Reading the interface of a minibinder and an NTF2 fold protein

The surface this binder covers combines exposed aromatic rings, loop backbone and charges of both signs. It belongs to an NTF2 fold immunity protein domain-containing protein from Prevotellaceae. All structures and outcomes here are computed predictions, untested by experiment.

Target sequence: MDKIEIAKNRLSNFIKAMNSWEKECNKIEEEDIDETEQFRLQKQMLTDIFSEYCTERKRQNGRPNTISYGAEGSFEYDPEEERIINTNECENKVLITTKREKPMQEEFIYTLLWKGGNWLLDSKKRYSRWKNKWEVVSL

Starting binder, 81 residues: LTIEKPEIKSFDDLEAWVEDALREAAEYGRDELHRARDRRARGEDAPPDGSVARGVLRELRRFLGQVAAIVLSALRQLARQ

Folding the sequences together gives this model.
Amino acid sequence: MDKIEIAKNRLSNFIKAMNSWEKECNKIEEEDIDETEQFRLQKQMLTDIFSEYCTERKRQNGRPNTISYGAEGSFEYDPEEERIINTNECENKVLITTKREKPMQEEFIYTLLWKGGNWLLDSKKRYSRWKNKWEVVSL
Amino acid sequence: LTIEKPEIKSFDDLEAWVEDALREAAEYGRDELHRARDRRARGEDAPPDGSVARGVLRELRRFLGQVAAIVLSALRQLARQ
């Protein structure tokens, strides 16, 4: 299997995992359990996803250190809305550009690094049309 | 929430700026609620969700008022072109 196709599959699976996590977080909010236990469950699932898909880089100002998720109709990750529009390979990096139309038009670049026989997500950028530049955002 | 007043030269610029502003507002509200939950989960003294929500709504009303003022100013400026 082509290394770039493997990288695209890794990103797609990450997006699916994050979408499922956002949905599960909303379900947990509806359960009749202690708020502290709700948060612990939500954070543990998020940490597990990052351990599987992401580099071990310290992410002090975002996920998985903090919890942030959307609700139905505004999920931050949606495999039915976000599509890959370009890939660039450079040494041990793959840059995957995605686009989504809903709820708002957005373009992202994900940087994946080849480490230990796997493509791991390292960073994400979002395009700012009015500033005409790519800005780092949290995964 | 802080706002940078942009130099808007087209309707596309205005739309993009508004989209960024709305995204920041939504993230602010979500993050404030999650931050308060995180503090309570760690046993820290933090306001309940109702109090957090009222503070968020007050800030959002203020911020969106600024956004509206900028949009109106930009529309007047574009109309003169």

The binder's first helix runs from the target's W130 and R129, past M104 and the loop from I67 to Y69, to F39 and E35. Below, names like W130 belong to the target unless marked as the binder's, and numbered positions are always the binder's. Each variant is compared with the parent sequence, the best design so far, and its replacements are dropped unless it becomes the parent.

1. Q: The replacements are E to A at position 4, in the opening loop, and E to L at 19 and R to Q at 37, in the first helix. The old residues respectively graze W130, form a salt bridge with R129, and pair with E35 while hydrogen bonding to Q42 and Y69. Is predicted binding better, worse or the same? A: Far worse. No reliable binding arrangement emerges. Losing charge pairs at both ends of the helix may be responsible.

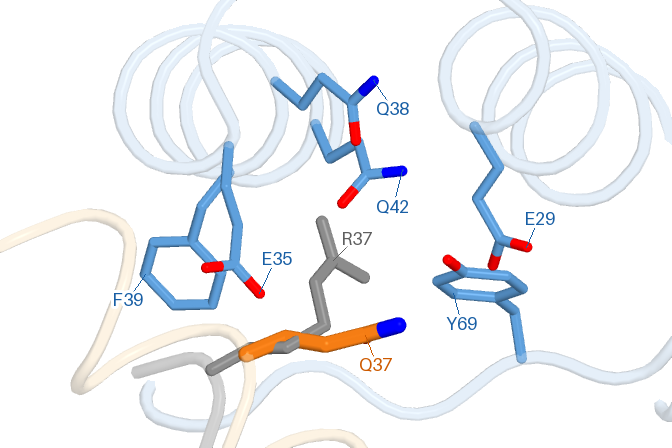
R to Q at position 37, laid onto the parent's pose near target E35, Q42 and Y69, with the old side chain gray, the new one orange and target residues blue. In every panel, a dashed line is a polar contact in that particular model; the discussion ignores those that don't recur across predictions.

2. Q: Take E to D at position 4, which grazes W130, and R to H at 37, which pairs with E35. Do they help, hurt or leave predicted binding alone? A: They are about neutral. The D makes no lasting contact, while the H hydrogen bonds to E35 and rests against F39, perhaps making up for the salt bridge.

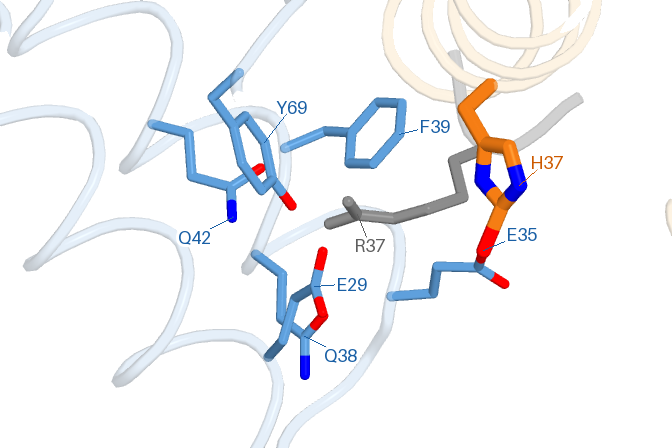
R to H at position 37, near target E35, F39 and Y69.

3. Q: Next come A to R at position 26, which has no lasting contact, and D to N at 38, which touches F39, both in the first helix. Does the modelled variant hold on more tightly? A: Seemingly yes, by a large margin, and it becomes the parent sequence. The R brushes P103 and M104. The N meets F39, T66 and I67 and hydrogen bonds to the I67 backbone, while the binder's E15 gains a salt bridge with R129. A neutral amide, able to donate a hydrogen bond, plausibly suits this nonpolar corner better than an acid, though neither replacement is tested alone.

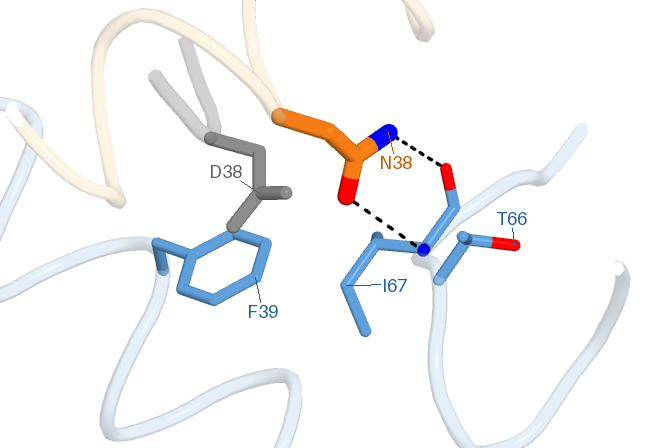
D to N at position 38, beside target F39, T66 and I67.

4. Q: What verdict would you give D to E at position 20, where the first helix hydrogen bonds to S128 and touches W130? A: Unfavourable; predicted binding goes down. The E keeps those contacts and adds a hydrogen bond to W130, but the binder's D13 leaves W130, its E15 leaves R129 and its R23 leaves the Q105 backbone. The longer side chain may shift its neighbours in this parent.

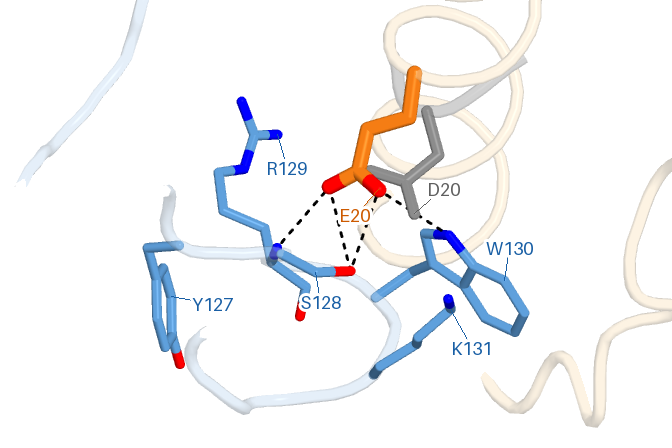
D to E at position 20, beside target S128, W130 and K131.

5. Q: D to E at position 20 now comes with K to R at 9, a loop residue with no lasting contact, and D to E at 13, which touches W130 from the first helix. Where does the variant land relative to the parent sequence? A: On par, as predicted. Position 9 stays unengaged and 13 only grazes W130. Position 20 keeps S128 and W130 and pairs with K131, although near the like-charged E135. That pairing may offset the cost of the longer acid.

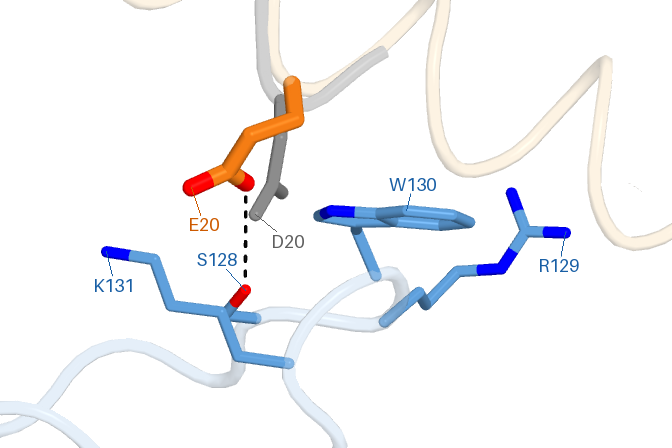
D to E at position 20, with target S128, R129, W130 and K131.

6. Q: Consider E to K at position 7, a loop residue grazing W130; A to W at 16, tucked against R129 and W130; and R to E at 37, which pairs with E35 and hydrogen bonds to Q38, Q42 and Y69. True or false: predicted binding weakens. A: True, greatly, and no dependable complex forms. An acid facing E35 should be repelled, and a bulky ring may not fit where alanine sits.

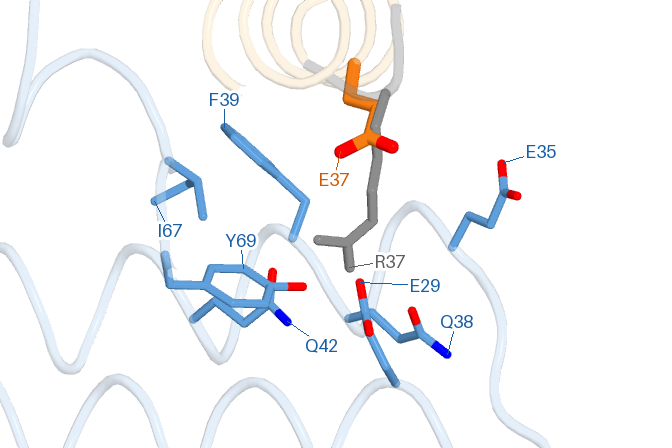
R to E at position 37, near target E29, E35, Q42 and Y69.

7. Q: With only D to E at position 13, which touches W130, is predicted binding better, worse or the same? A: About the same. The E merely grazes W130, and the binder's I8 now meets that ring. The length of this acid seems to matter little.

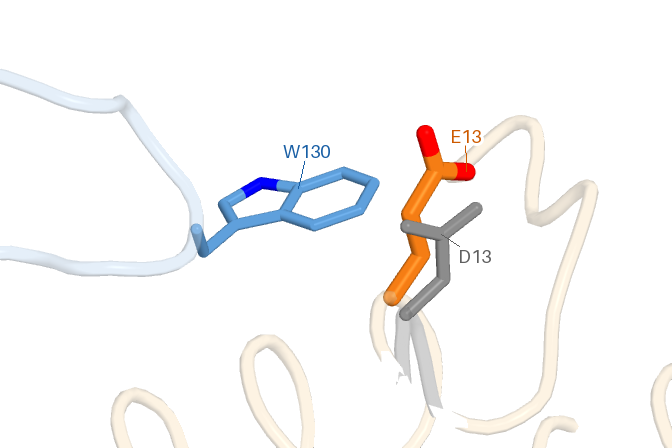
D to E at position 13, beside target W130.

8. Q: Rate E to L at position 15, E to Q at 27 and R to H at 37, first-helix residues that form salt bridges with R129, R126 and E35 respectively. Do they help, hurt or do neither? A: They hurt badly in the prediction, leaving the binder's placement uncertain. Since histidine at 37 is tolerated in variant 2, suspicion falls on the lost acids, although the parent differs.

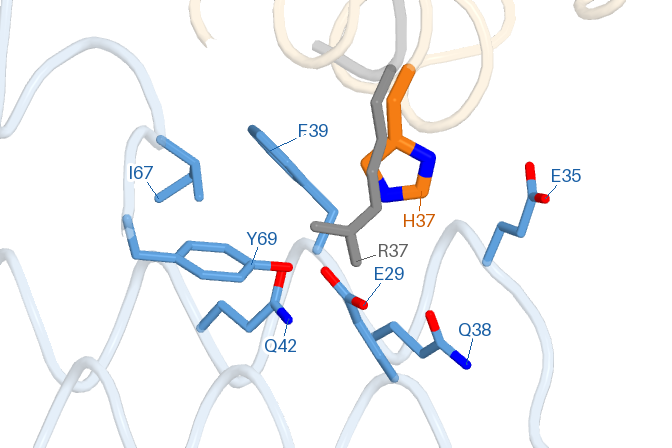
R to H at position 37, with target E35, Q38, Q42 and Y69.

9. Q: Now come E to Q at position 19, which pairs with R129, and H to M at 34, where the first helix touches S68 and Y69 and hydrogen bonds to the Y69 backbone. Is the modelled hold tighter? A: Seemingly not; it loosens greatly. The Q only skims M104 and R129, and the M keeps its neighbours but loses the hydrogen bond. The binder's D13, E15 and A16 also lose contacts around R129 and W130. Removing polar anchors at separate sites may unsettle the helix.

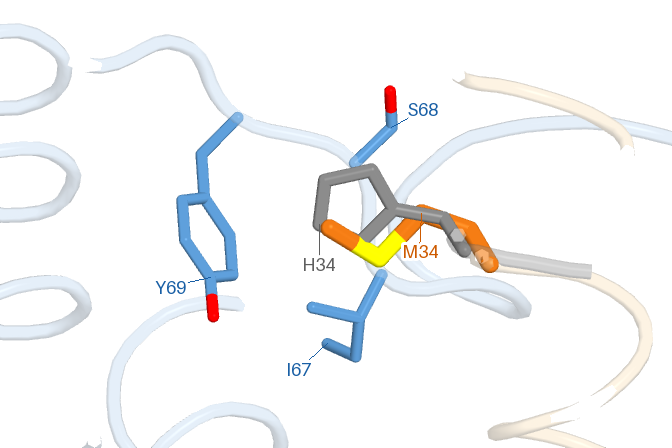
H to M at position 34, against target I67, S68 and Y69.

10. Q: What is your verdict on S to I at position 51, in the second helix, with no lasting target contact? A: Favourable; predicted binding goes up, and this becomes the parent sequence. The I makes no steady contact either. Elsewhere, the binder's R26 hydrogen bonds to S74, and its R37 switches its salt bridge from E35 to E29. The effect is presumably indirect, perhaps through packing within the binder.

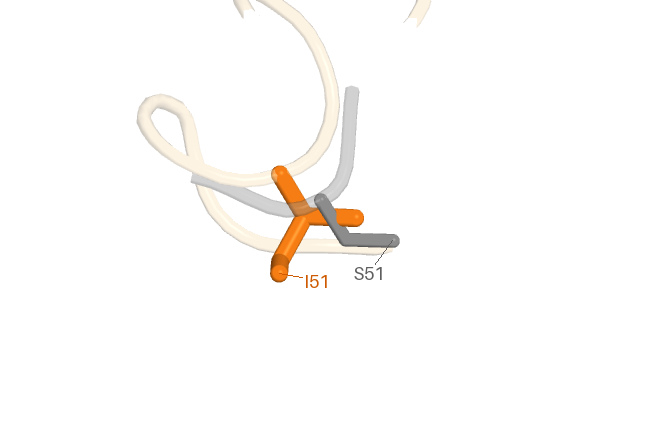
S to I at position 51, with no target residue close enough to draw.

11. Q: Combine D to E at position 13, which touches W130, with G to P at 29 and F to Y at 63, in the first and second helices and both without lasting contacts. Where does this variant land? A: Above the parent sequence in predicted binding, so all three carry forward. The E still touches W130, the others remain unengaged, and the binder's R30 comes to rest against Y69. As the change at 13 is neutral in variant 7, the others may be adjusting the binder's shape, but the contacts explain little.

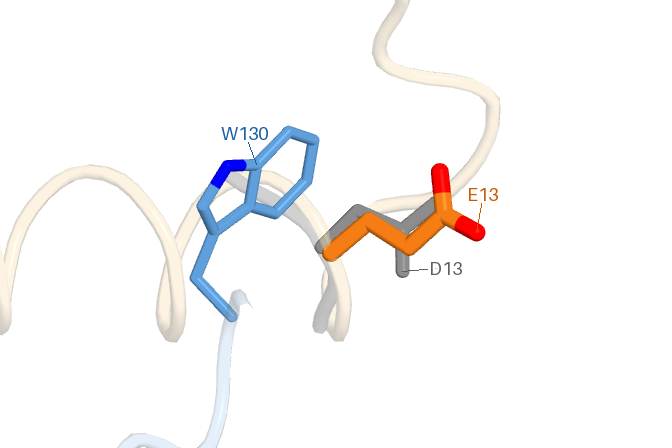
D to E at position 13, next to target W130.

12. Q: Take H to N at position 34, which lies along I67 to Y69 and bonds to the Y69 backbone, and R to Y at 37, which pairs with E29 and hydrogen bonds to Y69. True or false: predicted binding weakens. A: True. The N keeps only S68, now with a hydrogen bond. The Y lies against E35, F39 and Q42, hydrogen bonding to Q38, Q42 and the F39 backbone. These gains apparently cannot replace the salt bridge and the hold on Y69.

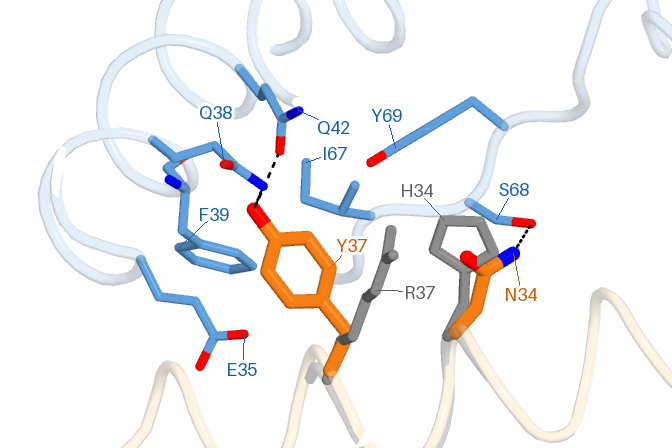
R to Y at position 37 and H to N at 34, among target E35, F39, Q42, S68 and Y69.

13. Q: With E to M at position 19, now only skimming M104, Q105 and R129, and R to M at 37, partner of E29 and Y69, is predicted binding better, worse or the same? A: Worse. Position 19 grazes M104, 37 touches only I67, and the binder's H34 loses its backbone hydrogen bond. Methionine probably suits the polar surroundings of 37 poorly.

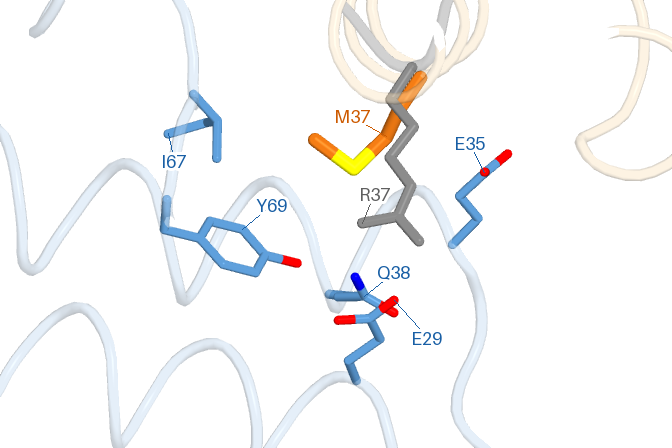
R to M at position 37, near target E29, E35, I67 and Y69.

14. Q: Rate P to Y at position 6, a loop residue touching W130; R to M at 30, a first-helix residue resting on Y69 and pairing with E76; and N to F at 38, which meets F39 and T66 and bonds to the I67 backbone. Help, hurt or neutral? A: They hurt severely in the prediction, which finds no trustworthy placement. Lost polar bonds or crowding by the new rings could each contribute.

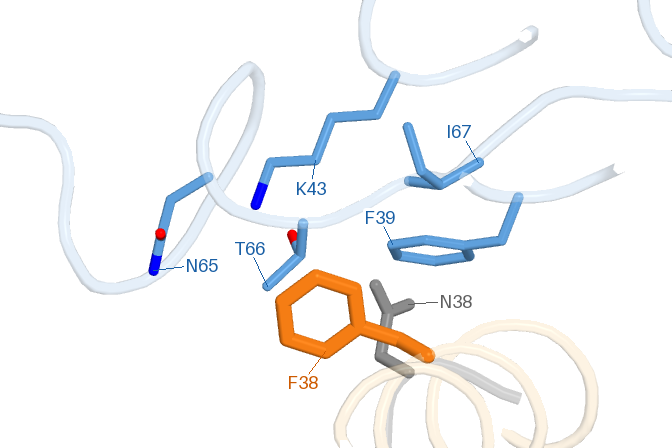
N to F at position 38, laid onto the parent's pose near target F39, T66 and I67.

15. Q: Pair E to Q at position 19, which skims M104, Q105 and R129, with D to E at 20, which contacts S128 and W130. Does the modelled variant hold on more tightly? A: Seemingly not; its grip stays similar. The Q hydrogen bonds to R129, perhaps compensating as the E keeps S128 but leaves W130 and nears E135. This hints that histidine is the costlier loss in variant 9, although position 19 has a salt bridge to lose there.

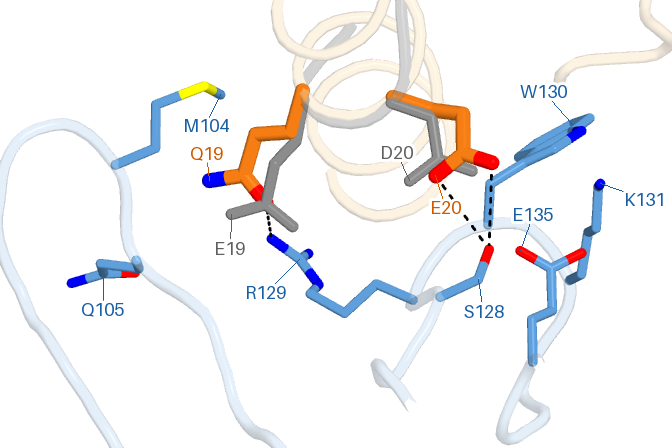
D to E at position 20 and E to Q at 19, near target S128, R129, W130 and E135.

16. Q: What verdict fits E to Q at position 13, touching W130, with L to F at 22, grazing M104 from the first helix? A: Neutral; predicted binding is flat. Both contacts persist, suggesting that 13 needs no charge and 22 has room to spare.

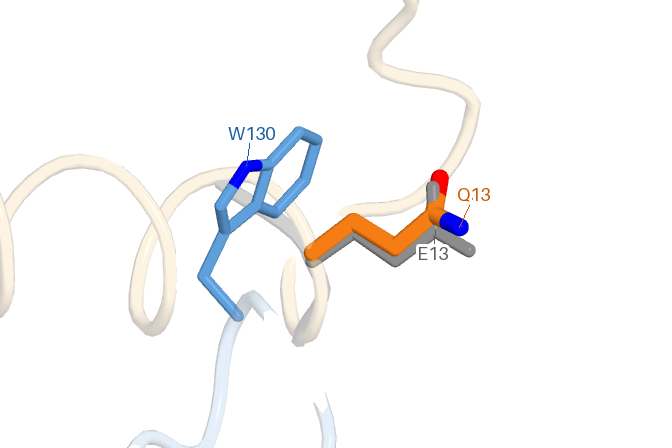
E to Q at position 13, beside target W130.

17. Q: Where does A to D at position 41, which touches F39 from the first helix, land relative to the parent sequence? A: Below it in predicted binding. The D still meets F39. The binder's R37 gains a salt bridge with E35, but its H34 loses the backbone bond and its D20 leaves W130. An acid is probably uncomfortable against a nonpolar ring with E35 nearby.

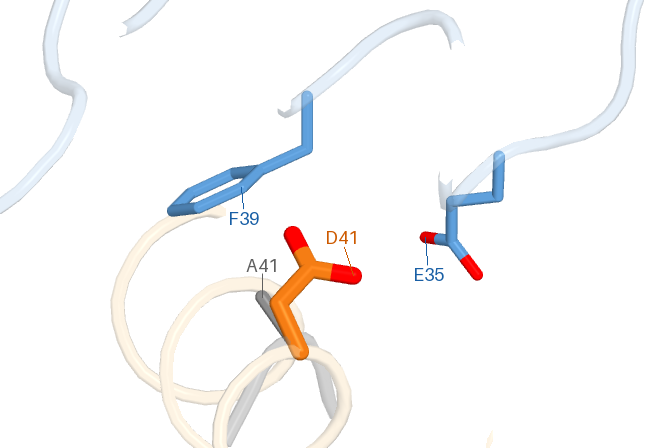
A to D at position 41, beside target E35 and F39.

18. Q: Take E to I at position 7, grazing W130, and D to F at 20, which bonds to S128 and touches W130. True or false: predicted binding weakens. A: False; it is roughly equal. The I still grazes W130, and the F lies against W130 and K131. Nonpolar contact may stand in for the lost hydrogen bond.

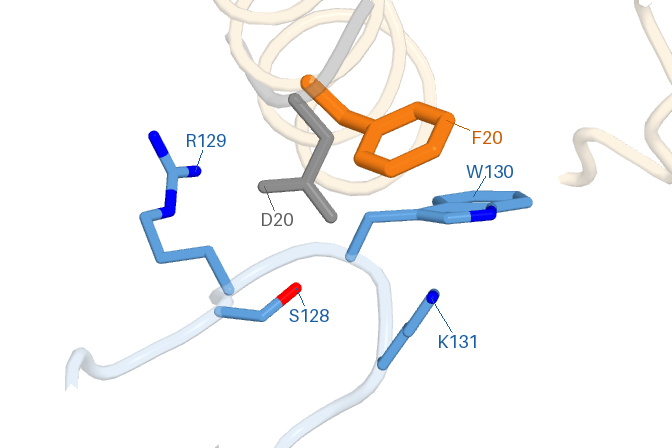
D to F at position 20, near target S128, W130 and K131.

19. Q: With E to D at position 15, which pairs with R129, and L to Q at 22, which grazes M104, is predicted binding better, worse or the same? A: About the same. The D keeps the salt bridge and the Q settles against M104. Charge seems to matter more than length at 15.

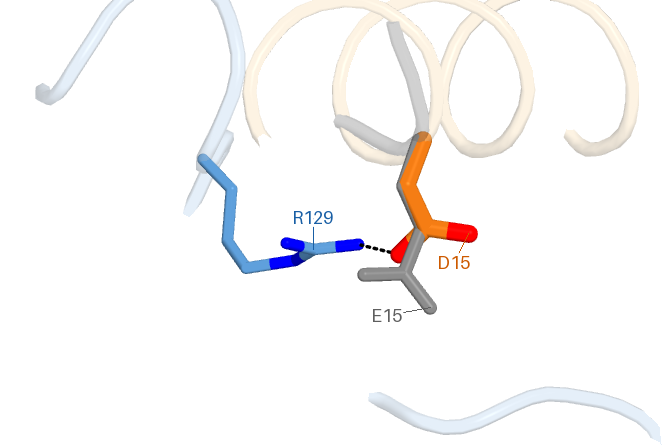
E to D at position 15, beside target R129.

The best design is variant 11, predicted to bind far better than the start, with a confidently modelled interface. It carries D to E at position 13, A to R at 26, G to P at 29, D to N at 38, S to I at 51 and F to Y at 63.

Final binder: LTIEKPEIKSFDELEAWVEDALREAREYPRDELHRARNRRARGEDAPPDGIVARGVLRELRRYLGQVAAIVLSALRQLARQ

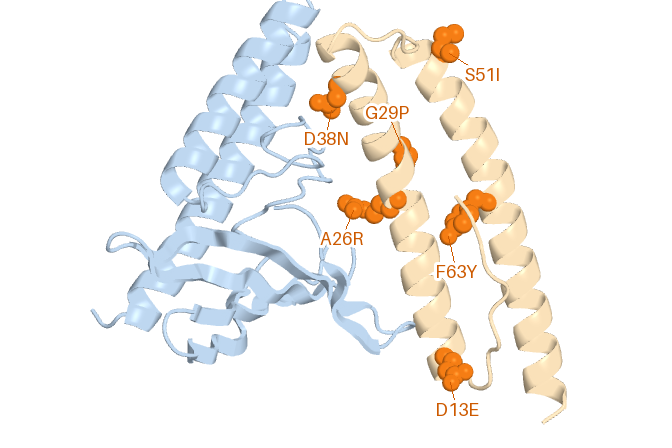
The final complex, with the target pale blue, the binder pale orange and side chains that differ from the start as orange spheres.

The predictions favour a long helix anchored at both ends. At one end, positions 6, 8, 13, 16, 17 and 20 surround W130, with a small residue at 16 and an acid at 15 for R129. In the middle, arginines at 23 and 30 pair with E106 and E76, an acid at 27 pairs with R126, and arginine at 26 covers P103 and M104. At the other end, histidine at 34 and asparagine at 38 bond to the target's loop backbone, arginines at 37 and 40 meet E29 and E35, and alanine at 41 touches F39. Positions 13 and 22 appear tolerant, position 20 depends on context, and isoleucine at 51 helps without touching the target.

The predictions disfavour an acid at 41, stripping several salt bridges at once, and giving up the hydrogen bonds at 34 and 38 or a polar side chain that complements the target's acids at 37. Apart from the acid at 41, these warnings rest on combined replacements, so individual blame remains uncertain.